Minibinder design against a Streptomyces peptidase inhibitor of family I36

The binder covered a patch of strands and adjoining loops on the target, a family I36 peptidase inhibitor from an unclassified Streptomyces (the sequence may represent a single domain). The patch mixed acidic and amide side chains with aromatic and aliphatic ones. All structures and binding outcomes described here were computational predictions, and none came from an experiment.

Target sequence: MQVVRTFMGRAAALAAAAGAAVVLAGSPASASVGGFWSTTCNYGRGCLTLANGSGQGGPVWNLDGCGAGDVQDYFRSGQAHGNRVRVTYVNNTWDEIAPWTSRPLDGNNLAVWVYVYC

Starting binder, a helical design of 64 residues: PEELIEAVIANLSGEEDKEYLRRLFRVVKGDAEGIEALIKMVNGEMSPEAFAAFLRENKDRFRQ

Predicted complex (target, then binder):
């Protein structure tokens, strides 16, 4: 589903903005997948490698957990050990990393979500 | 401007679309130029690709 296509016909939504009570409860900002930075992709983990620079501990984000998680950076590659991983970008496109594979990612598109299939 | 985005979210019909826009709002939260760009994308004045390019051109501000 493309968010932009849903938005293009939404001029009436802007007119409804006045007086809207904002109830944004239920957004799962509490995604279960976290991680840590390392110089390596630890065995058994899905990993996303920064396109540029380094986190605290190294350029490789090691995923920890199953399900959805937030990320907010540019990654040039990913490695899935035993679990399929989906990376979703800010323009609502995604890449999937098949189990036991490594592949390039779109390092020019801000990654905003990850999903680890367990 | 933030109230405008929140009203747009409230009027979307699907939970996936709401979650996506909420996520983008968190990406640009606290950045006036970022919020303005998000509003333009929502209004159809800026494509998703153009929005992604804006973020990329300013990536130090929007990385975590």
């Amino acid at each position: 589903m493309q968010v932009v296509r849903t938005f293009m016909g939404r001029a009436a939504a802007l007119a409804a903005a006045a007086g809207a009570a904002v109830v944004l409860a239920g957004s799962p900002a509490s995604a279960s997948v976290g991680g840590f930075w390392s110089t390596t992709c630890n065995y058994g983990r899905g990993c996303l490698t920064l396109a540029n620079g380094s986190g605290q501990g190294g350029p490789v984000w090691n995923l920890d957990g199953c399900g959805a998680g937030d990320v907010q950076d540019y990654f040039r590659s990913g490695q899935a050990h035993g679990n399929r991983v989906r990376v979703t970008y800010v323009n609502n496109t995604w890449d999937e990393i098949a189990p036991w594979t490594s592949r390039p990612l779109d390092g020019n598109n801000l990654a905003v979500w990850v999903y680890v299939y367990c | 401007p933030e109230e405008l985005i929140e009203a747009v979210i409230a009027n979307l019909s699907g939970e996936e679309d709401k979650e996506y826009l909420r996520r983008l709002f968190r990406v640009v939260k606290g950045d006036a130029e970022g919020i303005e760009a998000l509003i333009k994308m929502v209004n159809g004045e800026m494509s998703p690709e153009a929005f992604a390019a804006f973020l990329r051109e300013n990536k130090d501000r929007f990385r975590q």

The starting binder met the target mainly through helices 2 and 4 and its C-terminal tail. Helix 2 lay across target D70, Q72, V90, V112 and W113, helix 4 reached target Y74, V90, N91 and N108, and the tail ran beside target Q72 to Y74. A script chose the mutations, applying each set to the current lead, which at first was the starting binder. Mutated positions always refer to the binder.

Design 1. Predicted affinity after F to K at position 51, R to K at position 56 and R to K at position 63 was greatly reduced. In helix 4, F51 had rested on target V90 and R56 had hydrogen-bonded to the backbone of target N108, while R63 in the tail had formed a salt bridge with target D73. The variant docked differently, with K51 bonding to target G44, H81 and N83 and the other lysines finding no stable partner. Putting a charge at a hydrophobic contact may have contributed, but no mutation was tested alone.

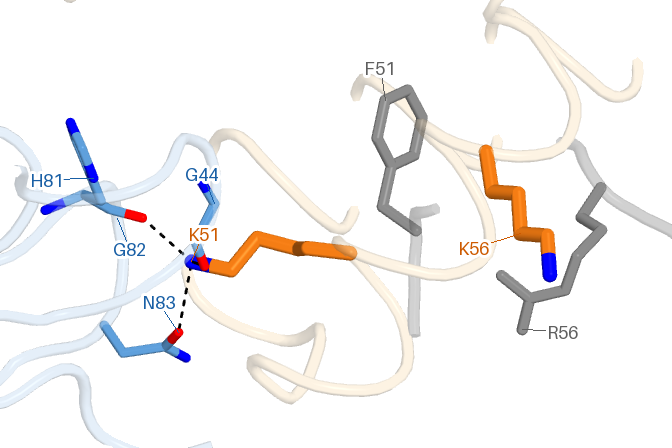
F to K at position 51 and R to K at position 56 near target G44, H81 and N83, with the old binder laid onto the new pose (old side chains gray, new ones orange, target residues blue). Each close-up shows one of several predicted models, with close polar atoms joined by dashes; the text goes by what most predictions agree on, which may be fewer bonds.

Design 2. The computed effect of L to V at position 12 and L to A at position 24 was strongly detrimental. L12, in a loop, had made no lasting target contact, whereas L24 in helix 2 had leaned against target V90. The variant could not be placed on the target reliably. Alanine may have been too short to fill the space beside V90, though the loop mutation could also have mattered.

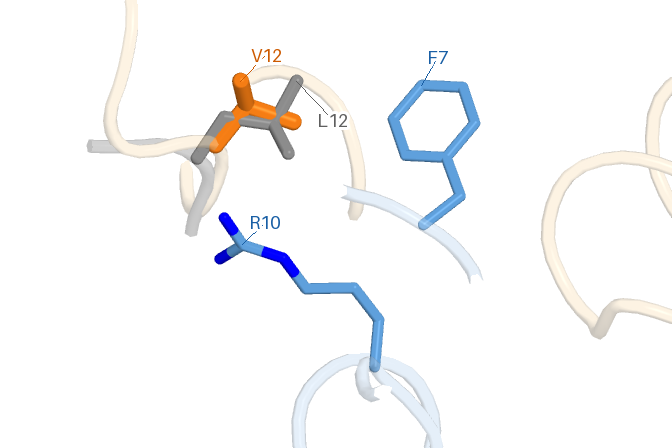
L to V at position 12 near target F7 and R10, with the variant laid onto the earlier pose.

Design 3. Next to the current lead, the variant with A to G at position 7, I to P at position 9 and L to V at position 21 was predicted to bind far worse. None of the original residues, in helices 1 and 2, had held a steady target contact, yet the binding mode became uncertain. Glycine, proline and valine all favor helices less than the residues they replaced, so a weakened fold was a plausible cause.

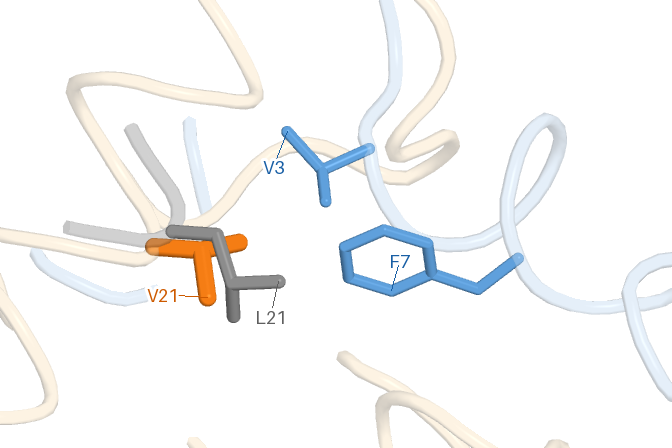
L to V at position 21 near target V3 and F7, with the variant laid onto the earlier pose.

Design 4. At first look, F to L at position 62 seemed to hurt predicted binding badly. F62, at the end of helix 4, had hydrogen-bonded to target Q72 through its backbone, and the variant had no dependable placement. Leucine has the same backbone groups, so that contact did not explain the loss. The ring may have helped hold the helix end in position.

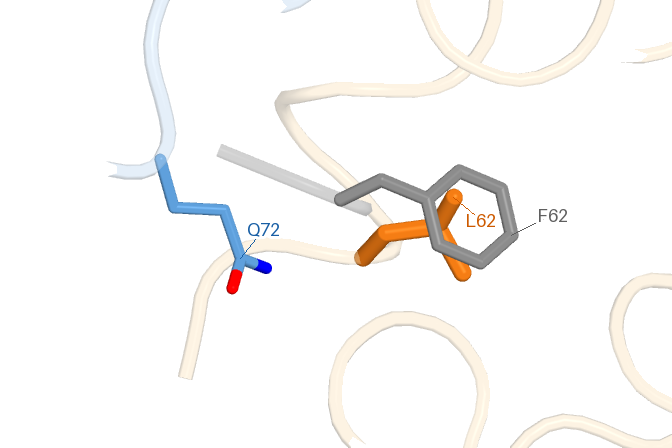
F to L at position 62 beside target Q72, with the variant laid onto the earlier pose.

Design 5. Modelled affinity fell sharply after R to W at position 23, R to Q at position 56 and Q to S at position 64. R23 in helix 2 had formed a salt bridge with target D70, lain against V112 and W113, and hydrogen-bonded to Q72 and the backbones of V71 and V112. R56 had engaged target N108, and the terminal Q64 had paired with target Q72. No reliable complex emerged. Tryptophan could not supply arginine's charge, but its share of the loss could not be separated from the others.

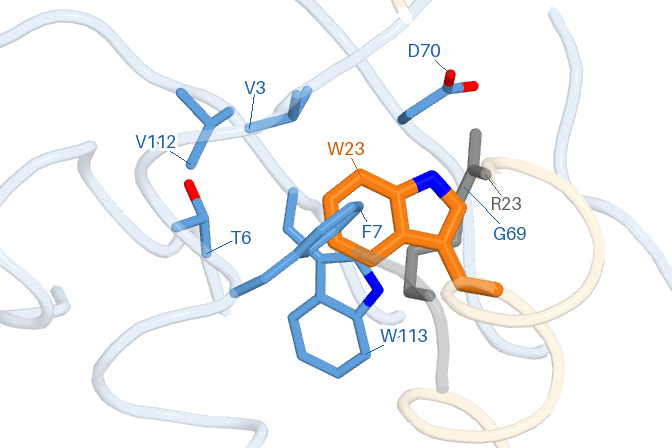
R to W at position 23 among target D70, V112 and W113.

Design 6. The expected effect on affinity of R to L at position 23 was severely detrimental. The binder shifted, and leucine kept the contacts with target V112 and W113 while losing the D70 salt bridge and the hydrogen bonds. This single mutation suggested that hydrophobic contact was not enough here and that arginine's charged, hydrogen-bonding tip mattered.

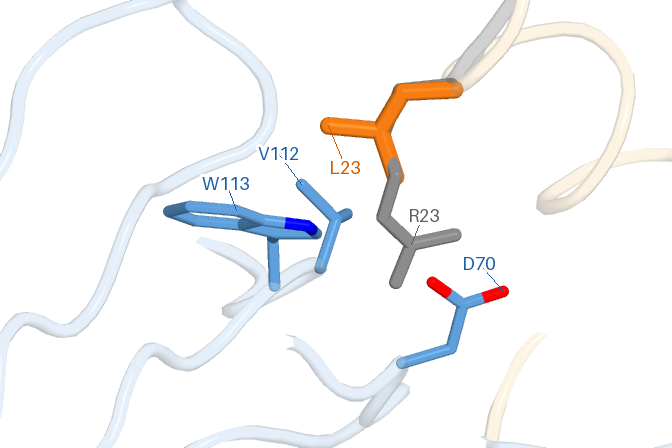
R to L at position 23 beside target D70, V112 and W113, with the old binder laid onto the new pose.

Design 7. Compared with the current lead, the variant with F to replace R at position 23 bound much worse in the prediction. It settled into no convincing position on the target. A phenyl ring could in principle stack on target W113, but it offers nothing to the D70 carboxylate or nearby backbone carbonyls, which probably explained the loss.

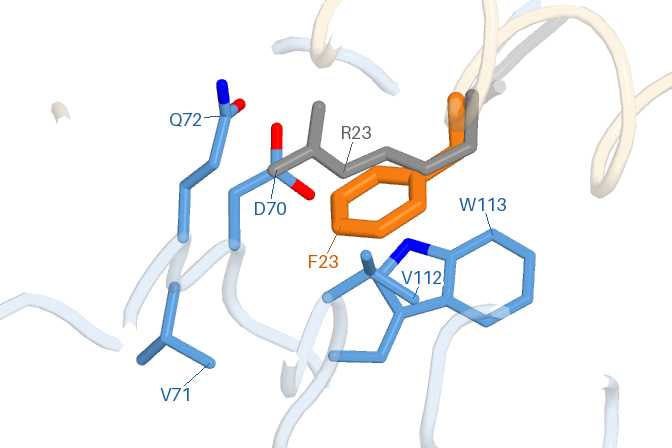
R to F at position 23 near target D70, Q72, V112 and W113, with the variant laid onto the earlier pose.

Design 8. Together, R to Y at position 23, V to I at position 42 and A to Y at position 52 appeared very harmful to computed binding. V42 in helix 3 had lacked a steady target contact, and A52 in helix 4 had only grazed target V90, N91 and N109. The variant's placement was unresolved. Losing R23 fitted the earlier results, although a bulky tyrosine at position 52 might also have crowded the interface. The starting binder remained the current lead.

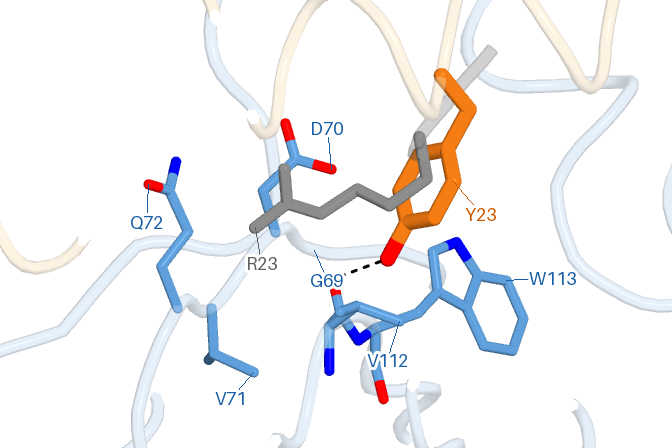
R to Y at position 23 among target D70, Q72, V112 and W113.

Design 9. Predicted affinity improved after F to L at position 25. Neither residue at this helix 2 position kept in contact with the target, so direct contacts did not account for the gain. The binder shifted on the surface, perhaps because the smaller side chain let its helices settle differently. This design became the current lead.

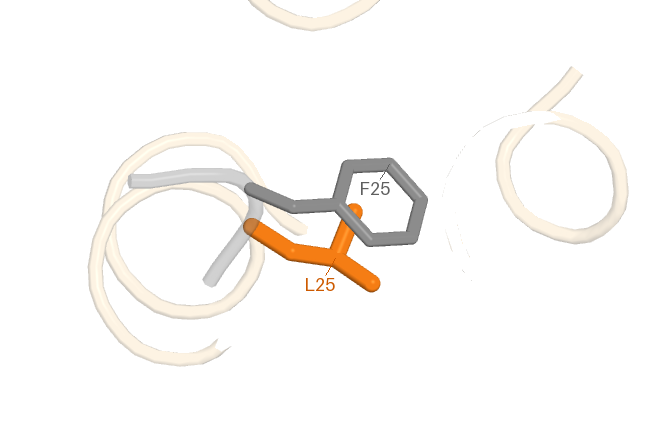
F to L at position 25, with no target residue close enough to be drawn.

Design 10. The modelled effect of E to D at position 49 and L to I at position 55, both in helix 4, was beneficial. E49 had only brushed target N91, whereas the shorter D49 hydrogen-bonded to it. Position 55 traded leucine's contact with target V90 for isoleucine's contact with target L110, keeping a hydrophobic partner. Either change could have supplied the gain, and both were carried forward.

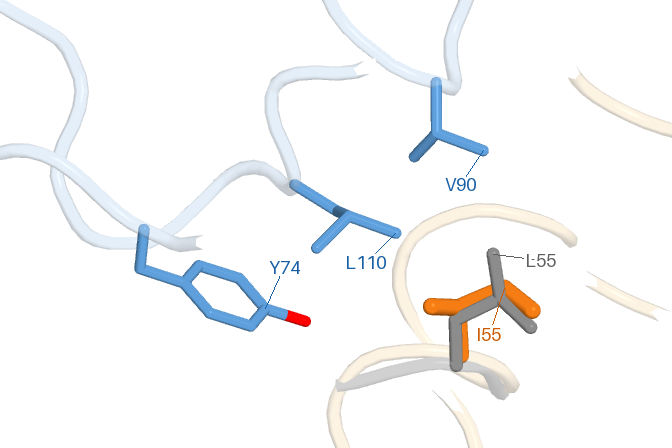
L to I at position 55 near target Y74, V90 and L110.

Design 11. Against the current lead, the variant with R to Q at position 23, D to E at position 49 and R to F at position 63 was expected to bind far worse. Q23 still touched target D70 and V112 and bonded to the V71 backbone, but could not form a salt bridge. E49 gave up the hydrogen bond to target N91, and F63 exchanged the D73 salt bridge for contacts with target Q72, Y74 and L110. As the binder shifted, its E19 left target W113 and approached the like-charged D70, and its Q64 lost target Q72. The combined loss of polar pairings was a likely cause.

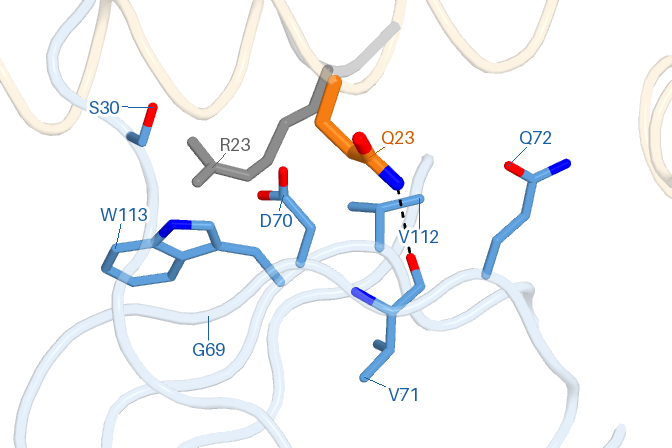
R to Q at position 23 among target D70, V71, V112 and W113.

Design 12. On a quick reading, N to A at position 11 seemed to hurt predicted binding. N11 in helix 1 had made only glancing contact with target A16, and alanine made no lasting contact. So small a change at the interface did not readily explain the decline, and the asparagine was kept.

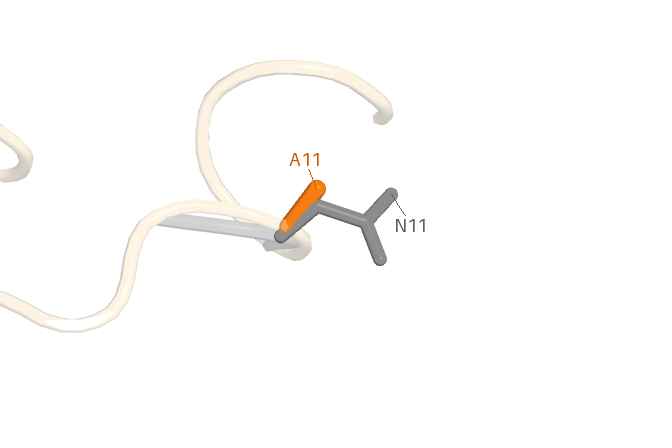
N to A at position 11, with the old binder laid onto the new pose and no target residue close enough to be drawn.

Design 13. Computed affinity was reduced after Q to D at position 64. Aspartate preserved both the backbone hydrogen bond and the close contact with target Q72, while the binder shifted and its R63 gained a bond to the backbone of target N52. The contacts left the decline unexplained, although extra negative charge near target D73 may have been unfavorable.

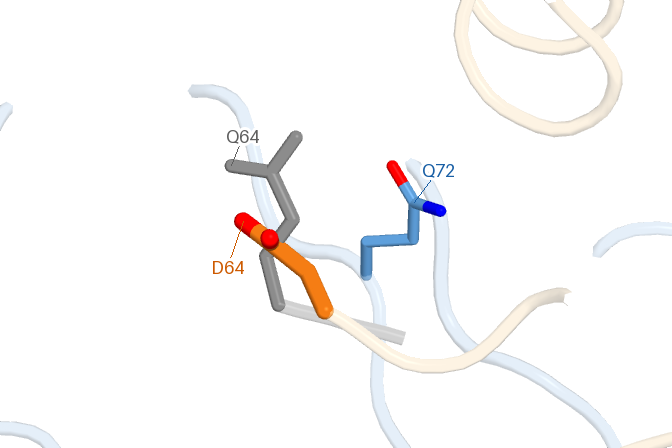
Q to D at position 64 beside target Q72.

Design 14. The predicted effect of P to Q at position 1, D to Y at position 17 and R to Q at position 63 was beneficial. Position 1 stayed clear of the target. In helix 2, D17 had lain against target F7, whereas Y17 just reached target N92. Q63 replaced the salt bridge to target D73 with a hydrogen bond and stayed against Y74, suggesting that a neutral polar residue could serve there. The binder shifted, its Y20 and L21 leaving target F7 and Y20 gaining W113. No mutation could be credited alone, and all three entered the new current lead.

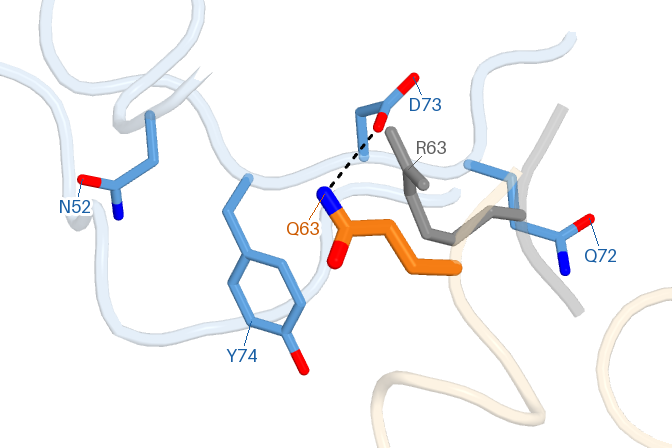
R to Q at position 63 near target Q72, D73 and Y74.

Design 15. Next to the current lead, the variant with E to G at position 19, L to F at position 24 and Q to L at position 64 was modelled as binding far worse. E19 had rested on target W113, L24 on target V90 and V112, and Q64 on target Q72. The variant had no trustworthy binding mode. Glycine could have loosened helix 2, and phenylalanine could have overfilled the space beside the valines, but neither was isolated.

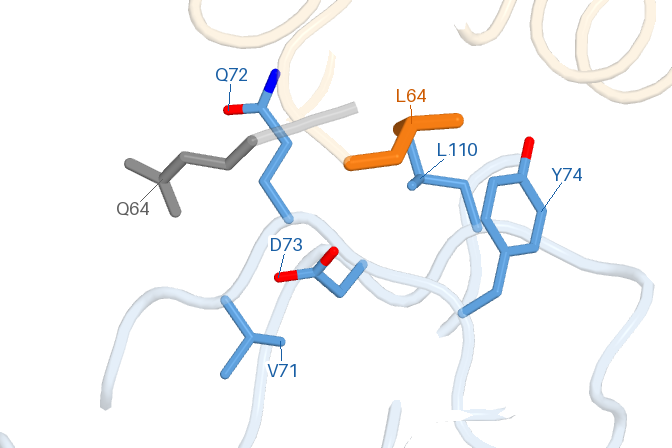
Q to L at position 64 near target Q72, D73 and Y74, with the variant laid onto the earlier pose.

Design 16. Taken alone, Q to F at position 63 seemed to hurt predicted binding greatly. The ring lay against target Q72, Y74 and L110 but gave up the hydrogen bond to D73. The binder shifted, and its R26 lost close contact with target D70 and its bonds to the V71 and V112 backbones. As in design 11, the added hydrophobic contact apparently did not make up for lost polar ones.

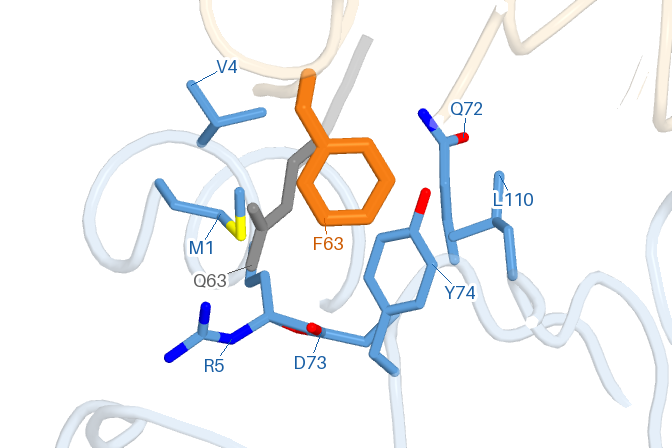
Q to F at position 63 near target Q72, D73, Y74 and L110, with the old binder laid onto the new pose.

Design 14 was the best overall, with a confidently modelled interface and far better predicted binding than the start. It differed from the starting binder at Q1, Y17, L25, D49, I55 and Q63.

Final sequence: QEELIEAVIANLSGEEYKEYLRRLLRVVKGDAEGIEALIKMVNGEMSPDAFAAFIRENKDRFQQ

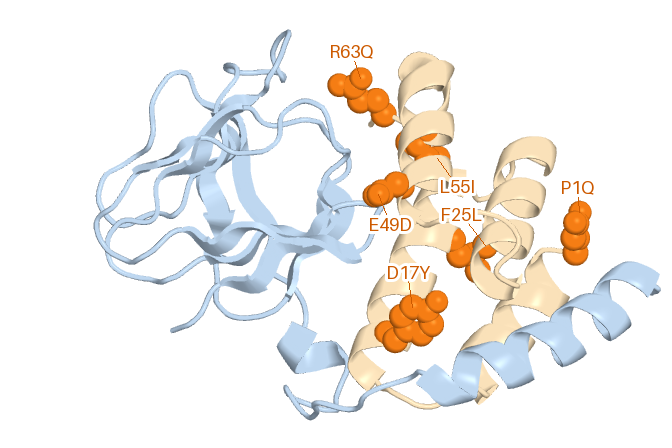
The final complex, with the target pale blue, the binder pale orange and side chains that differ from the start shown as orange spheres.

The predictions favored a binder that paired with the target's polar groups while covering its exposed hydrophobic residues. The clearest preference was for arginine at binder position 23, bridging to target D70 and lying along V112 and W113, since every design that replaced it fared far worse. In the final model, binder R26 also engaged target D70 and the V71 and V112 backbones, and binder E16 formed a salt bridge with target R86. Binder E19 and Y20 covered target W113, with Y20 also bonding to the V90 and N92 backbones. Binder L24, V27, F51 and I55 supplied hydrophobic contacts across target V90, L110 and V112, though these were not tested singly.

At the edges, the favored designs had binder D49 bonding to target N91, R56 reaching target N108, F62 ending helix 4, arginine or glutamine at position 63 facing target D73, and Q64 beside target Q72. Leucine was preferred over phenylalanine at position 25, and asparagine over alanine at position 11. The predictions argued against uncharged residues at position 23, leucine at 62, phenylalanine at 63 and aspartate at 64. Less directly, they discouraged resizing L24, placing a charge at position 51, or introducing glycine or proline into the helices.